Engineer: The target is a nucleotidyltransferase domain-containing protein from Bacillota, possibly a single domain of it. The site is a mostly helical surface bordered by strands, and the design is an 88-residue minibinder.

Target sequence: MNHLLHVDDKLPLLPALFARYPEIVAVFLFGSYGTEYQHPGSDIDLAVYFSRQVSLALEADLLGEICDILRTDRVDLVNLNKAPLPLQFKAVSQGRLIYEADYIATCDYIESLLKQYHDFAIDLAFFYRDYDLALKEAIRENGG

Starting binder: SDADEFQNVMSELLMEGFDALSKGDFEGINRVLEKSKKRLEKLGVKEKEKVIKEIDETLAVDEDEKSEAVLKLSRLALLMQYKVQYQQ

Structure prediction before any mutation:
């Protein structure tokens, strides 16, 4: 049976854990936890940006230690280095920065992400406009 | 709090602004910017002033410059969002 998570008193303990992982550049708390949309089924969503690619074993160890500190296993850990652009953008734009080891690297990541997502959004707009025009042309020619 | 509302406005500006951009909806971009500006004007957060100025500049550009202006505004919005967060 799920209950409403309440970990606000434990979240401040996480930076000390993150500091023990030299690979961690920045961590964002995002998703429904702590918002008006939080419900008994809501997990704690954490997104981590690493300085380099890390093993699945490191990710699993980190997740386990987070769950130990928060006293719950209802944690979703997103590796930003591997996540799709829309999820990365959601984590950064919706989320809150709860740990930062390297200000310059964090700023560089955010700048690169914004540029990539901006280009993706523009390409998507052109794709849908061209598709919509082509569909309208096909309908006009066939429906006659 | 005003700081919480400022952060909410920045998050929504980014999410809704890029959503409108991905649809080629330039009138939608302007509606998001106008809505955000009105919400910001009510706040006692000093960081709002730079964002409002950039919103006005983004509203003033033509469609062929709008996407780059949105990118510039987005960089500022994230910077101000985190700056306000660190003051809490």

How do they meet?

Analyst: Binder helix 1 lies against target residues including F89, S93 and Y117, while binder helix 4 runs from target H118 past L114 to the strand carrying L97. All structures and binding changes here come from computation, not laboratory measurement.

Engineer: With the starting binder as the baseline, what does G24→L/Y86→R do?

Analyst: This mutant is predicted to bind much more tightly and becomes the baseline. In a binder loop, G24 only grazes target A125, whereas leucine rests against A125 and R129. On helix 4, Y86 touches target L97 and hydrogen-bonds to E100; arginine forms a salt bridge with that glutamate and lies against target Y103. Added nonpolar contact and charge pairing could both help, but their contributions cannot be separated.

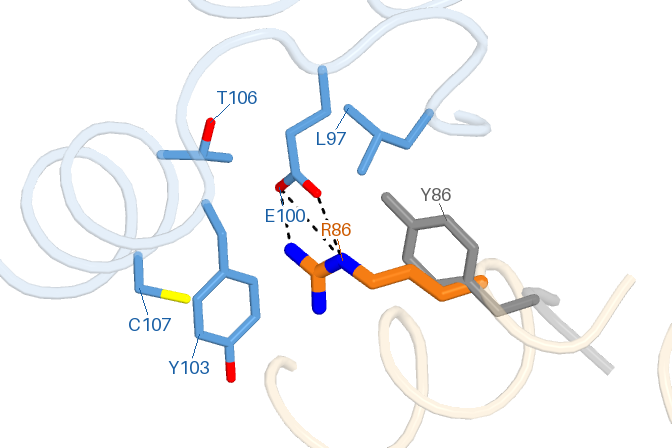
Y86→R, with the old side chain gray, the new one orange, and target residues including L97, E100 and Y103 blue. Each close-up shows one of several predicted models, with close polar atoms joined by dashes; only those that persist from model to model count as bonds in the text.

Engineer: What about L14→I, on helix 1?

Analyst: Predicted binding is about the same, so the baseline keeps leucine. L14 touches target F89 and S93, while isoleucine reaches only F89. A nonpolar side chain of equal size seems to serve as well beside that aromatic ring.

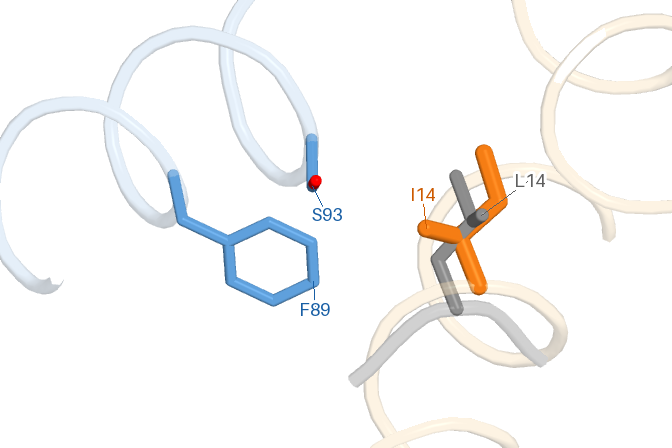
L14→I beside target F89 and S93.

Engineer: And F18→D, a turn further along?

Analyst: Predicted binding is far weaker, and F18 stays. Its ring sits among target F89, L114, Y117 and H118. Aspartate still touches F89 and Y117, even hydrogen-bonding to the tyrosine, but loses L114 and H118. The likely cost is placing a small, charged group where a large nonpolar one covers a largely aromatic patch.

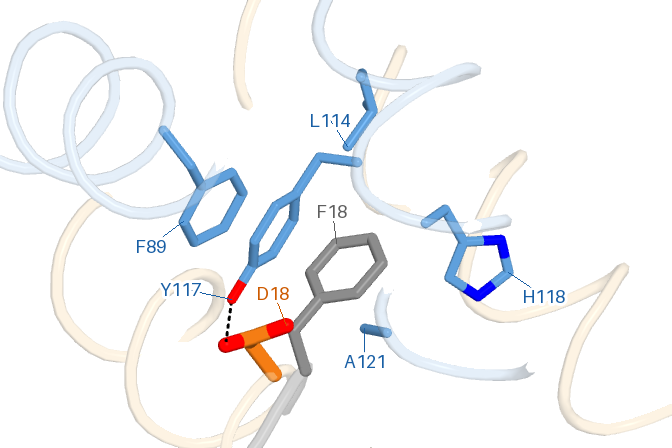
F18→D among target F89, L114, Y117 and H118.

Engineer: How does S74→A fare on helix 4?

Analyst: It is disfavored by the calculation and is not kept. Serine and alanine both touch target L114, so the local contact does not explain the result. Further along the helix, binder Y82 shifts from target F28 and V92 toward E100 and Y103, which may contribute.

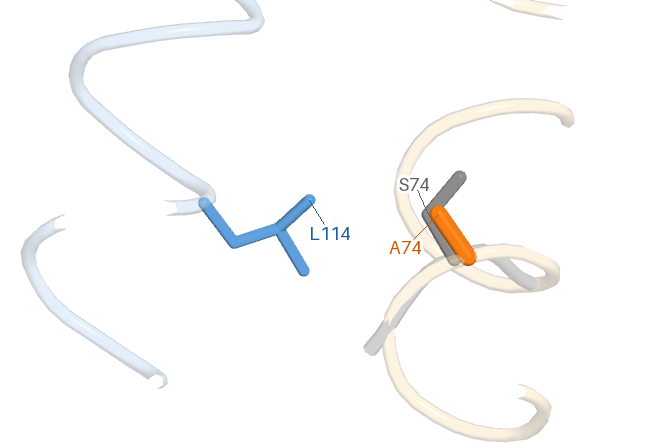
S74→A next to target L114.

Engineer: What happens with Q81→T, on the same helix?

Analyst: Predicted binding hardly changes, and the baseline stands. Q81 hydrogen-bonds to the backbone of target S93, while the shorter threonine makes no consistent contact with the target. That glutamine bond apparently contributes little on its own.

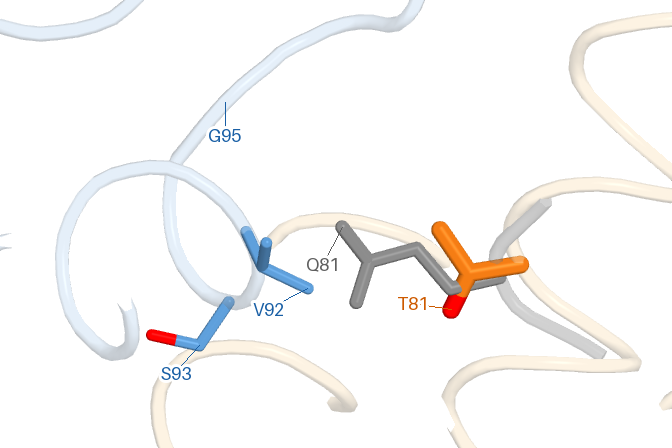
Q81→T near target V92, S93 and G95.

Engineer: And Q81→K?

Analyst: That mutant is predicted to bind more tightly, so K81 joins the baseline. Where glutamine bonds to the target backbone at S93, lysine does so at V92, S93 and G95. Carbonyl oxygens left exposed at the end of a helix suit a positive group, and lysine probably has both the reach and the charge to use them.

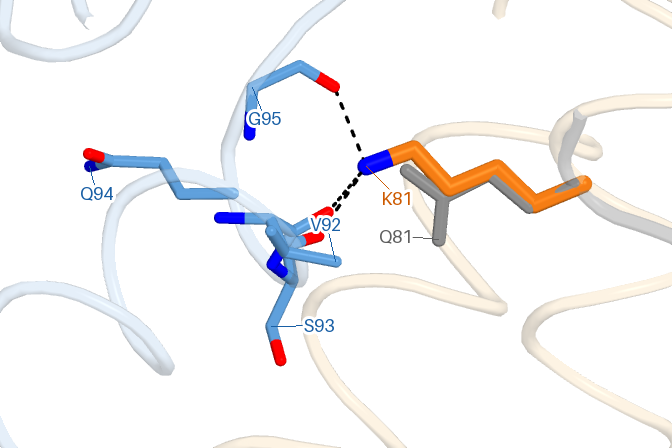
Q81→K with target V92, S93, Q94 and G95.

Engineer: What comes of L78→V/Q85→W, both on helix 4?

Analyst: The pair is predicted to bind more weakly and is dropped. L78 touches target V92, I110 and L114, and the shorter valine loses V92. Tryptophan keeps the hydrogen bond that Q85 makes to the backbone of target L97, but trades contact with target R96 for I98. Poorer filling at 78 or extra bulk at 85 could be responsible.

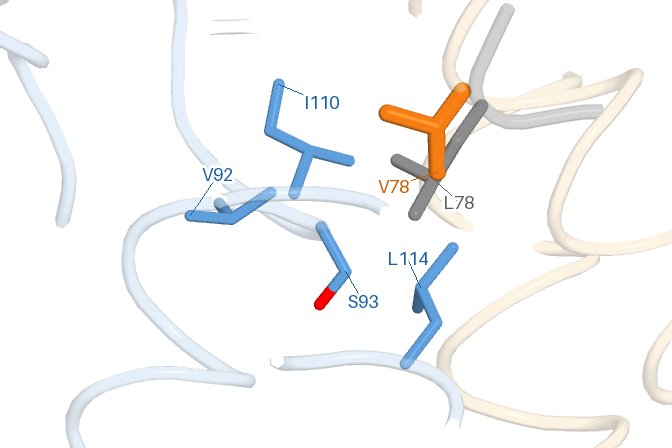
L78→V among target V92, S93, I110 and L114.

Engineer: What does S74→A do now that the baseline carries K81?

Analyst: Here predicted binding is essentially unchanged, and serine stays. Either side chain only brushes target L114, and no other contacts shift. The same replacement is disfavored on the earlier baseline, so its effect seems to depend on the surrounding sequence.

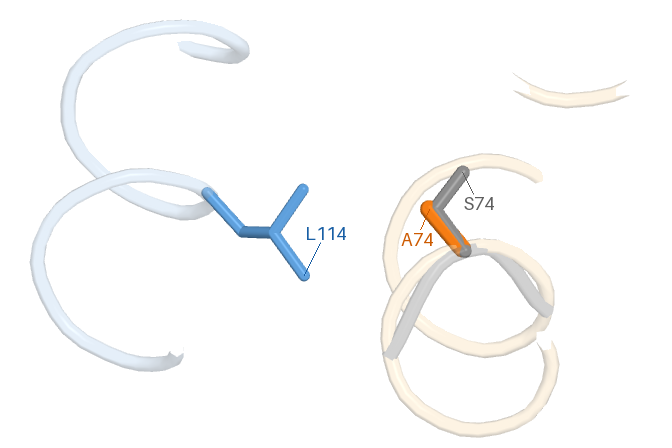
S74→A beside target L114.

Engineer: And S74→E?

Analyst: Predicted binding is weaker, so the baseline again keeps serine. Glutamate skims target L114, as serine does, and also H118, but forms no salt bridge. A plausible cost is a carboxylate partly shielded from water beside a nonpolar residue, with no firm partner to compensate.

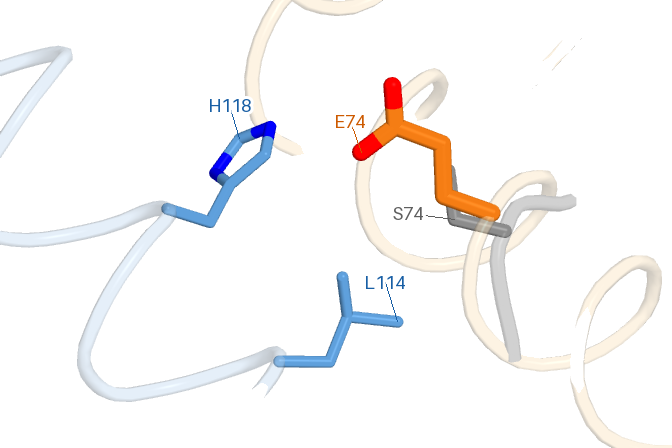
S74→E near target L114 and H118.

Engineer: Back on helix 1, what about S22→W?

Analyst: The calculation rates it about level with the baseline, and it is not adopted. Serine touches target A121; tryptophan extends to L124 and Y128 as well, and binder M15 gains contact with target F89 and S93. The contacts do not explain why this larger footprint brings no benefit.

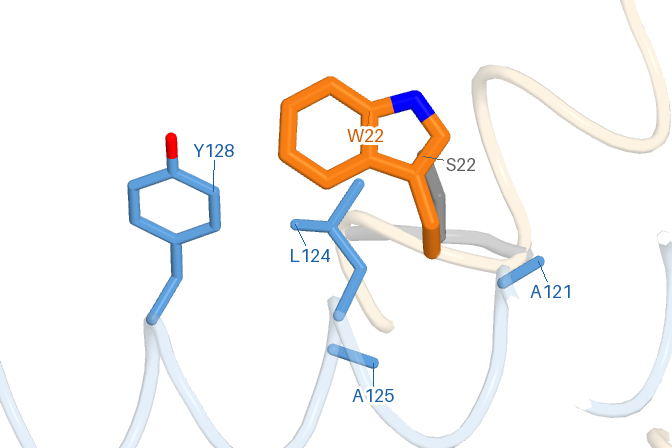
S22→W with target A121, L124, A125 and Y128.

Engineer: What does E54→A do?

Analyst: It leaves predicted binding about where it is, and E54 remains. The position is on binder helix 3, and neither side chain holds any lasting contact with the target, which fits the lack of effect.

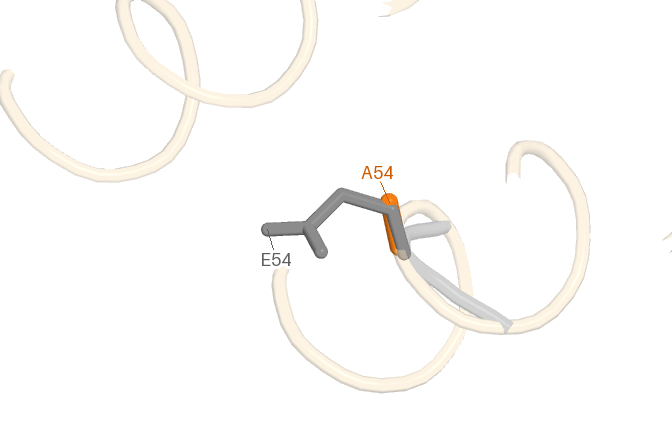
E54→A, with no target residue close enough to be drawn.

Engineer: How about S22→P/S74→A?

Analyst: This mutant is disfavored by the calculation, and neither replacement is carried forward. Proline keeps the serine's contact with target A121 and adds L124, while position 74 still only grazes target L114. Since S74→A alone is neutral on this baseline, the proline or the combination is implicated, though the contacts show no clear cause.

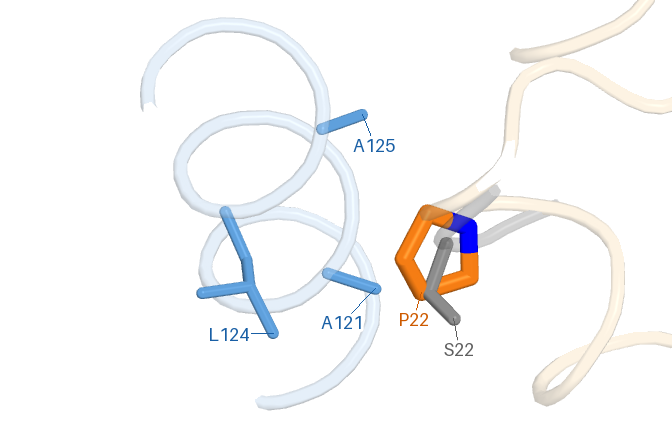
S22→P near target A121, L124 and A125.

Engineer: What is the result of S11→N/L78→D?

Analyst: It is predicted to bind far more weakly, and the baseline holds. On helix 1, asparagine moves the serine's hydrogen bond from the backbone of target S93 to that of Q94. Aspartate at 78 loses target V92 and sits against I110 and L114, while binder R75 loses its salt bridge to target E111. Burying a charge against nonpolar side chains is a likely penalty, but the asparagine may share the blame.

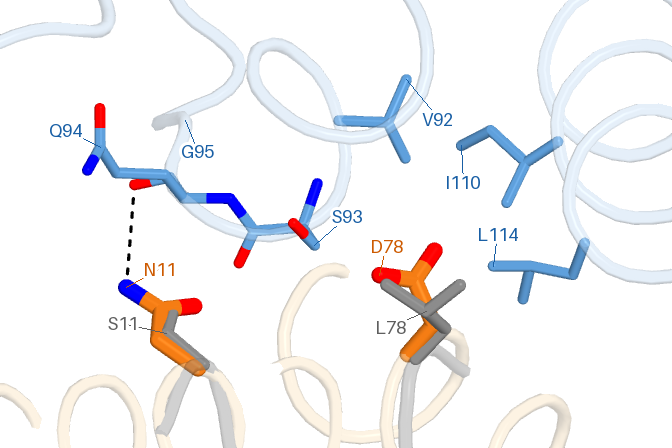
S11→N/L78→D with target V92, S93, Q94, I110 and L114.

Engineer: And F18→M?

Analyst: Predicted binding is comparable, so phenylalanine stays. Both side chains lie against target F89, Y117 and H118. Taken with the aspartate mutant, this suggests that the position needs nonpolar bulk, which need not be aromatic.

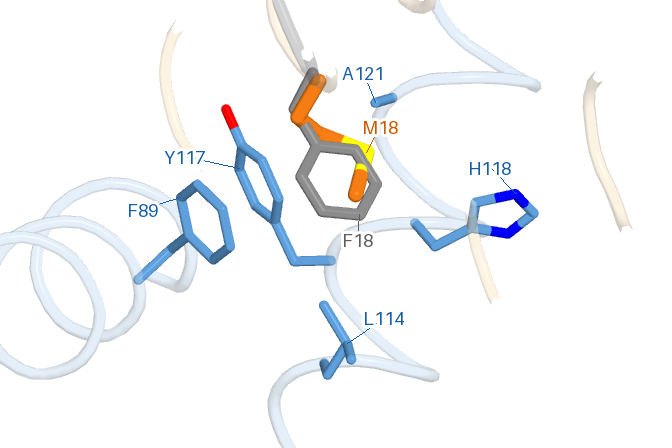
F18→M among target F89, Y117 and H118.

Engineer: What about L14→V?

Analyst: It is favored by the calculation, and V14 enters the baseline. Leucine at this stage touches target S93, whereas valine meets F89. Binder M15 gains contact with target S93, and binder S67 with target H118 and I122, although binder R75 loses its salt bridge. The smaller side chain may let the helices settle differently. Touching F89 is unlikely to be the whole reason, since isoleucine does so on an earlier baseline without a gain.

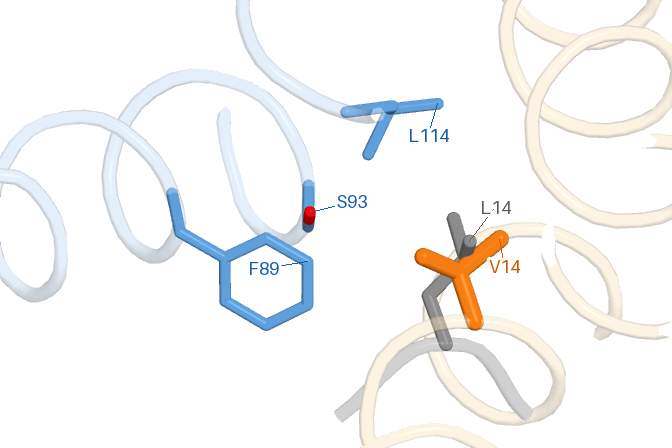
L14→V beside target F89, S93 and L114.

Engineer: How does S22→P/R75→T compare?

Analyst: There is no appreciable change in predicted binding, and the pair is not kept. Serine and proline alike make only glancing contact with target A121 and A125. On helix 4, R75 touches target E111 and L114 and hydrogen-bonds to the E111 backbone; threonine merely touches E111. The arginine's extra contacts seem dispensable in this combination.

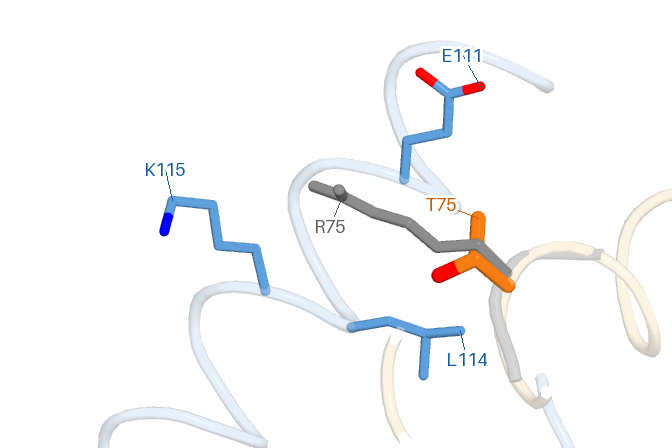
R75→T near target E111, L114 and K115.

Engineer: What does Y82→F do on helix 4?

Analyst: Predicted binding holds steady, and the baseline retains tyrosine. Removing the hydroxyl removes hydrogen bonds to the backbone of target V92 and G95, but the ring still nestles against target F28, L97 and I110, exchanging R96 for V92. The ring's fit probably matters more than those bonds.

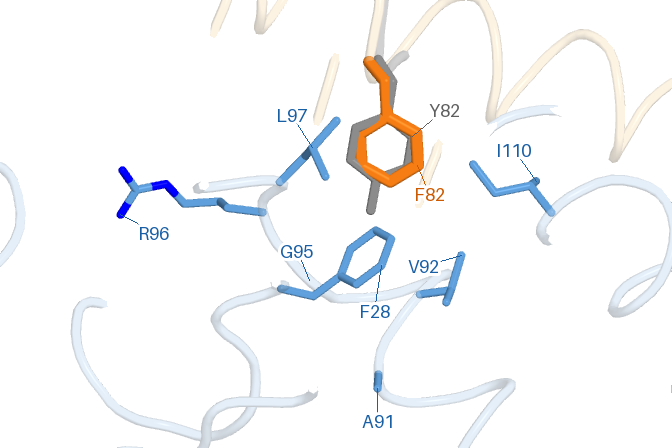
Y82→F among target F28, V92, G95, L97 and I110.

Engineer: And S22→P by itself?

Analyst: It is predicted to bind about as tightly as the baseline, which keeps serine. Proline rests on target A121, where serine only skirts A121 and A125. Proline can disrupt a helix, but near the end of helix 1 it appears tolerated, at least in this sequence.

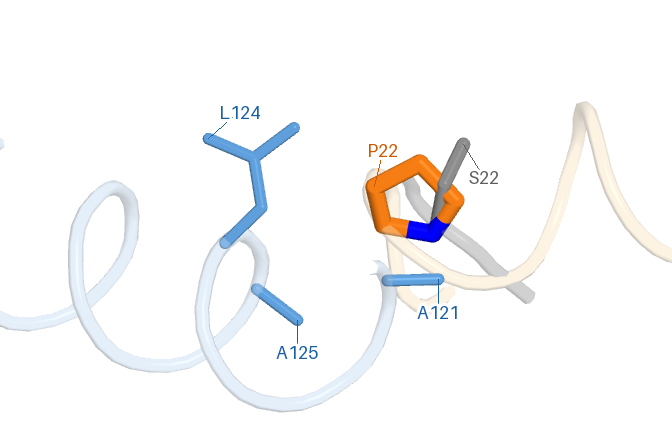
S22→P beside target A121, L124 and A125.

Engineer: What about K23→M/L71→E?

Analyst: The calculation shows no real preference, so the baseline is unchanged. Position 23, on helix 1, has no persistent target contact with either side chain. On helix 4, L71 touches target L114, K115 and H118, and glutamate keeps K115 and H118. The nearby lysine may make a negative charge acceptable, though no salt bridge appears.

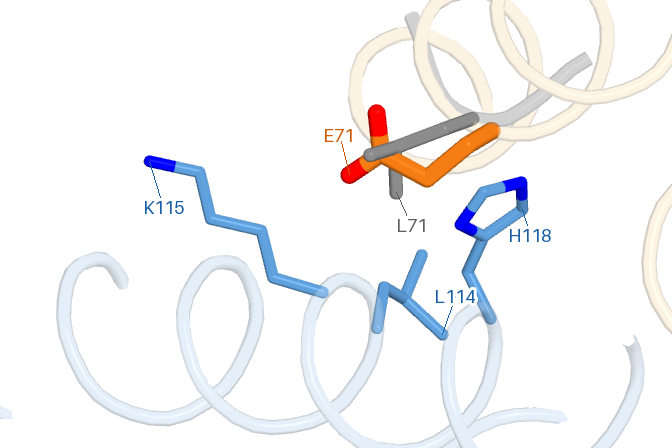
L71→E with target L114, K115 and H118.

Engineer: Which design ranks highest overall?

Analyst: The one carrying L14→V/G24→L/Q81→K/Y86→R. Its predicted binding is far stronger than that of the starting binder, and its interface is modelled with confidence.

Its sequence: SDADEFQNVMSELVMEGFDALSKLDFEGINRVLEKSKKRLEKLGVKEKEKVIKEIDETLAVDEDEKSEAVLKLSRLALLMKYKVQRQQ

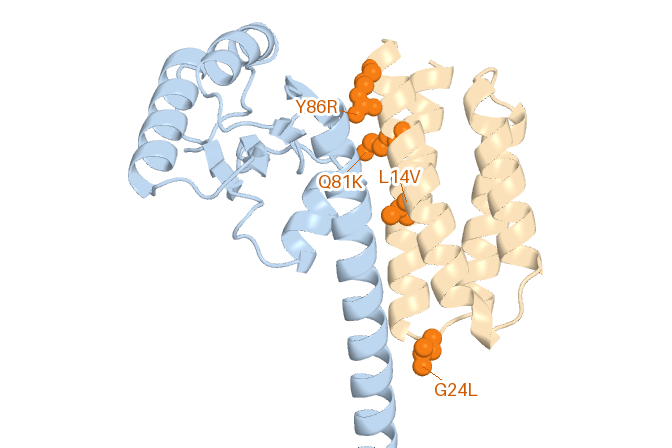
The whole final complex, with the target pale blue, the binder pale orange, and side chains that differ from the start as orange spheres.

Engineer: So what does this target want from a binder?

Analyst: The predictions favor a nonpolar center. That means phenylalanine or methionine at binder position 18 against target F89, Y117 and H118, a compact valine at 14, and an aromatic ring at 82 against target F28, L97 and I110. Leucine is the safest choice at 78, though its alternatives appear only in pairs.

Around that center, they favor lysine at binder position 81 for the target backbone near S93 and G95. They also favor, as a pair, leucine at 24 against target A125 and R129 and arginine at 86 opposite target E100. Binder S11, S67 and Q85 supply further modelled hydrogen bonds, while 71 and 75 tolerate change in the combinations examined.

The main thing to avoid is an acidic side chain against the nonpolar patch, at binder position 18, at 74 and probably at 78. Extra bulk at 22 adds contact without stronger predicted binding.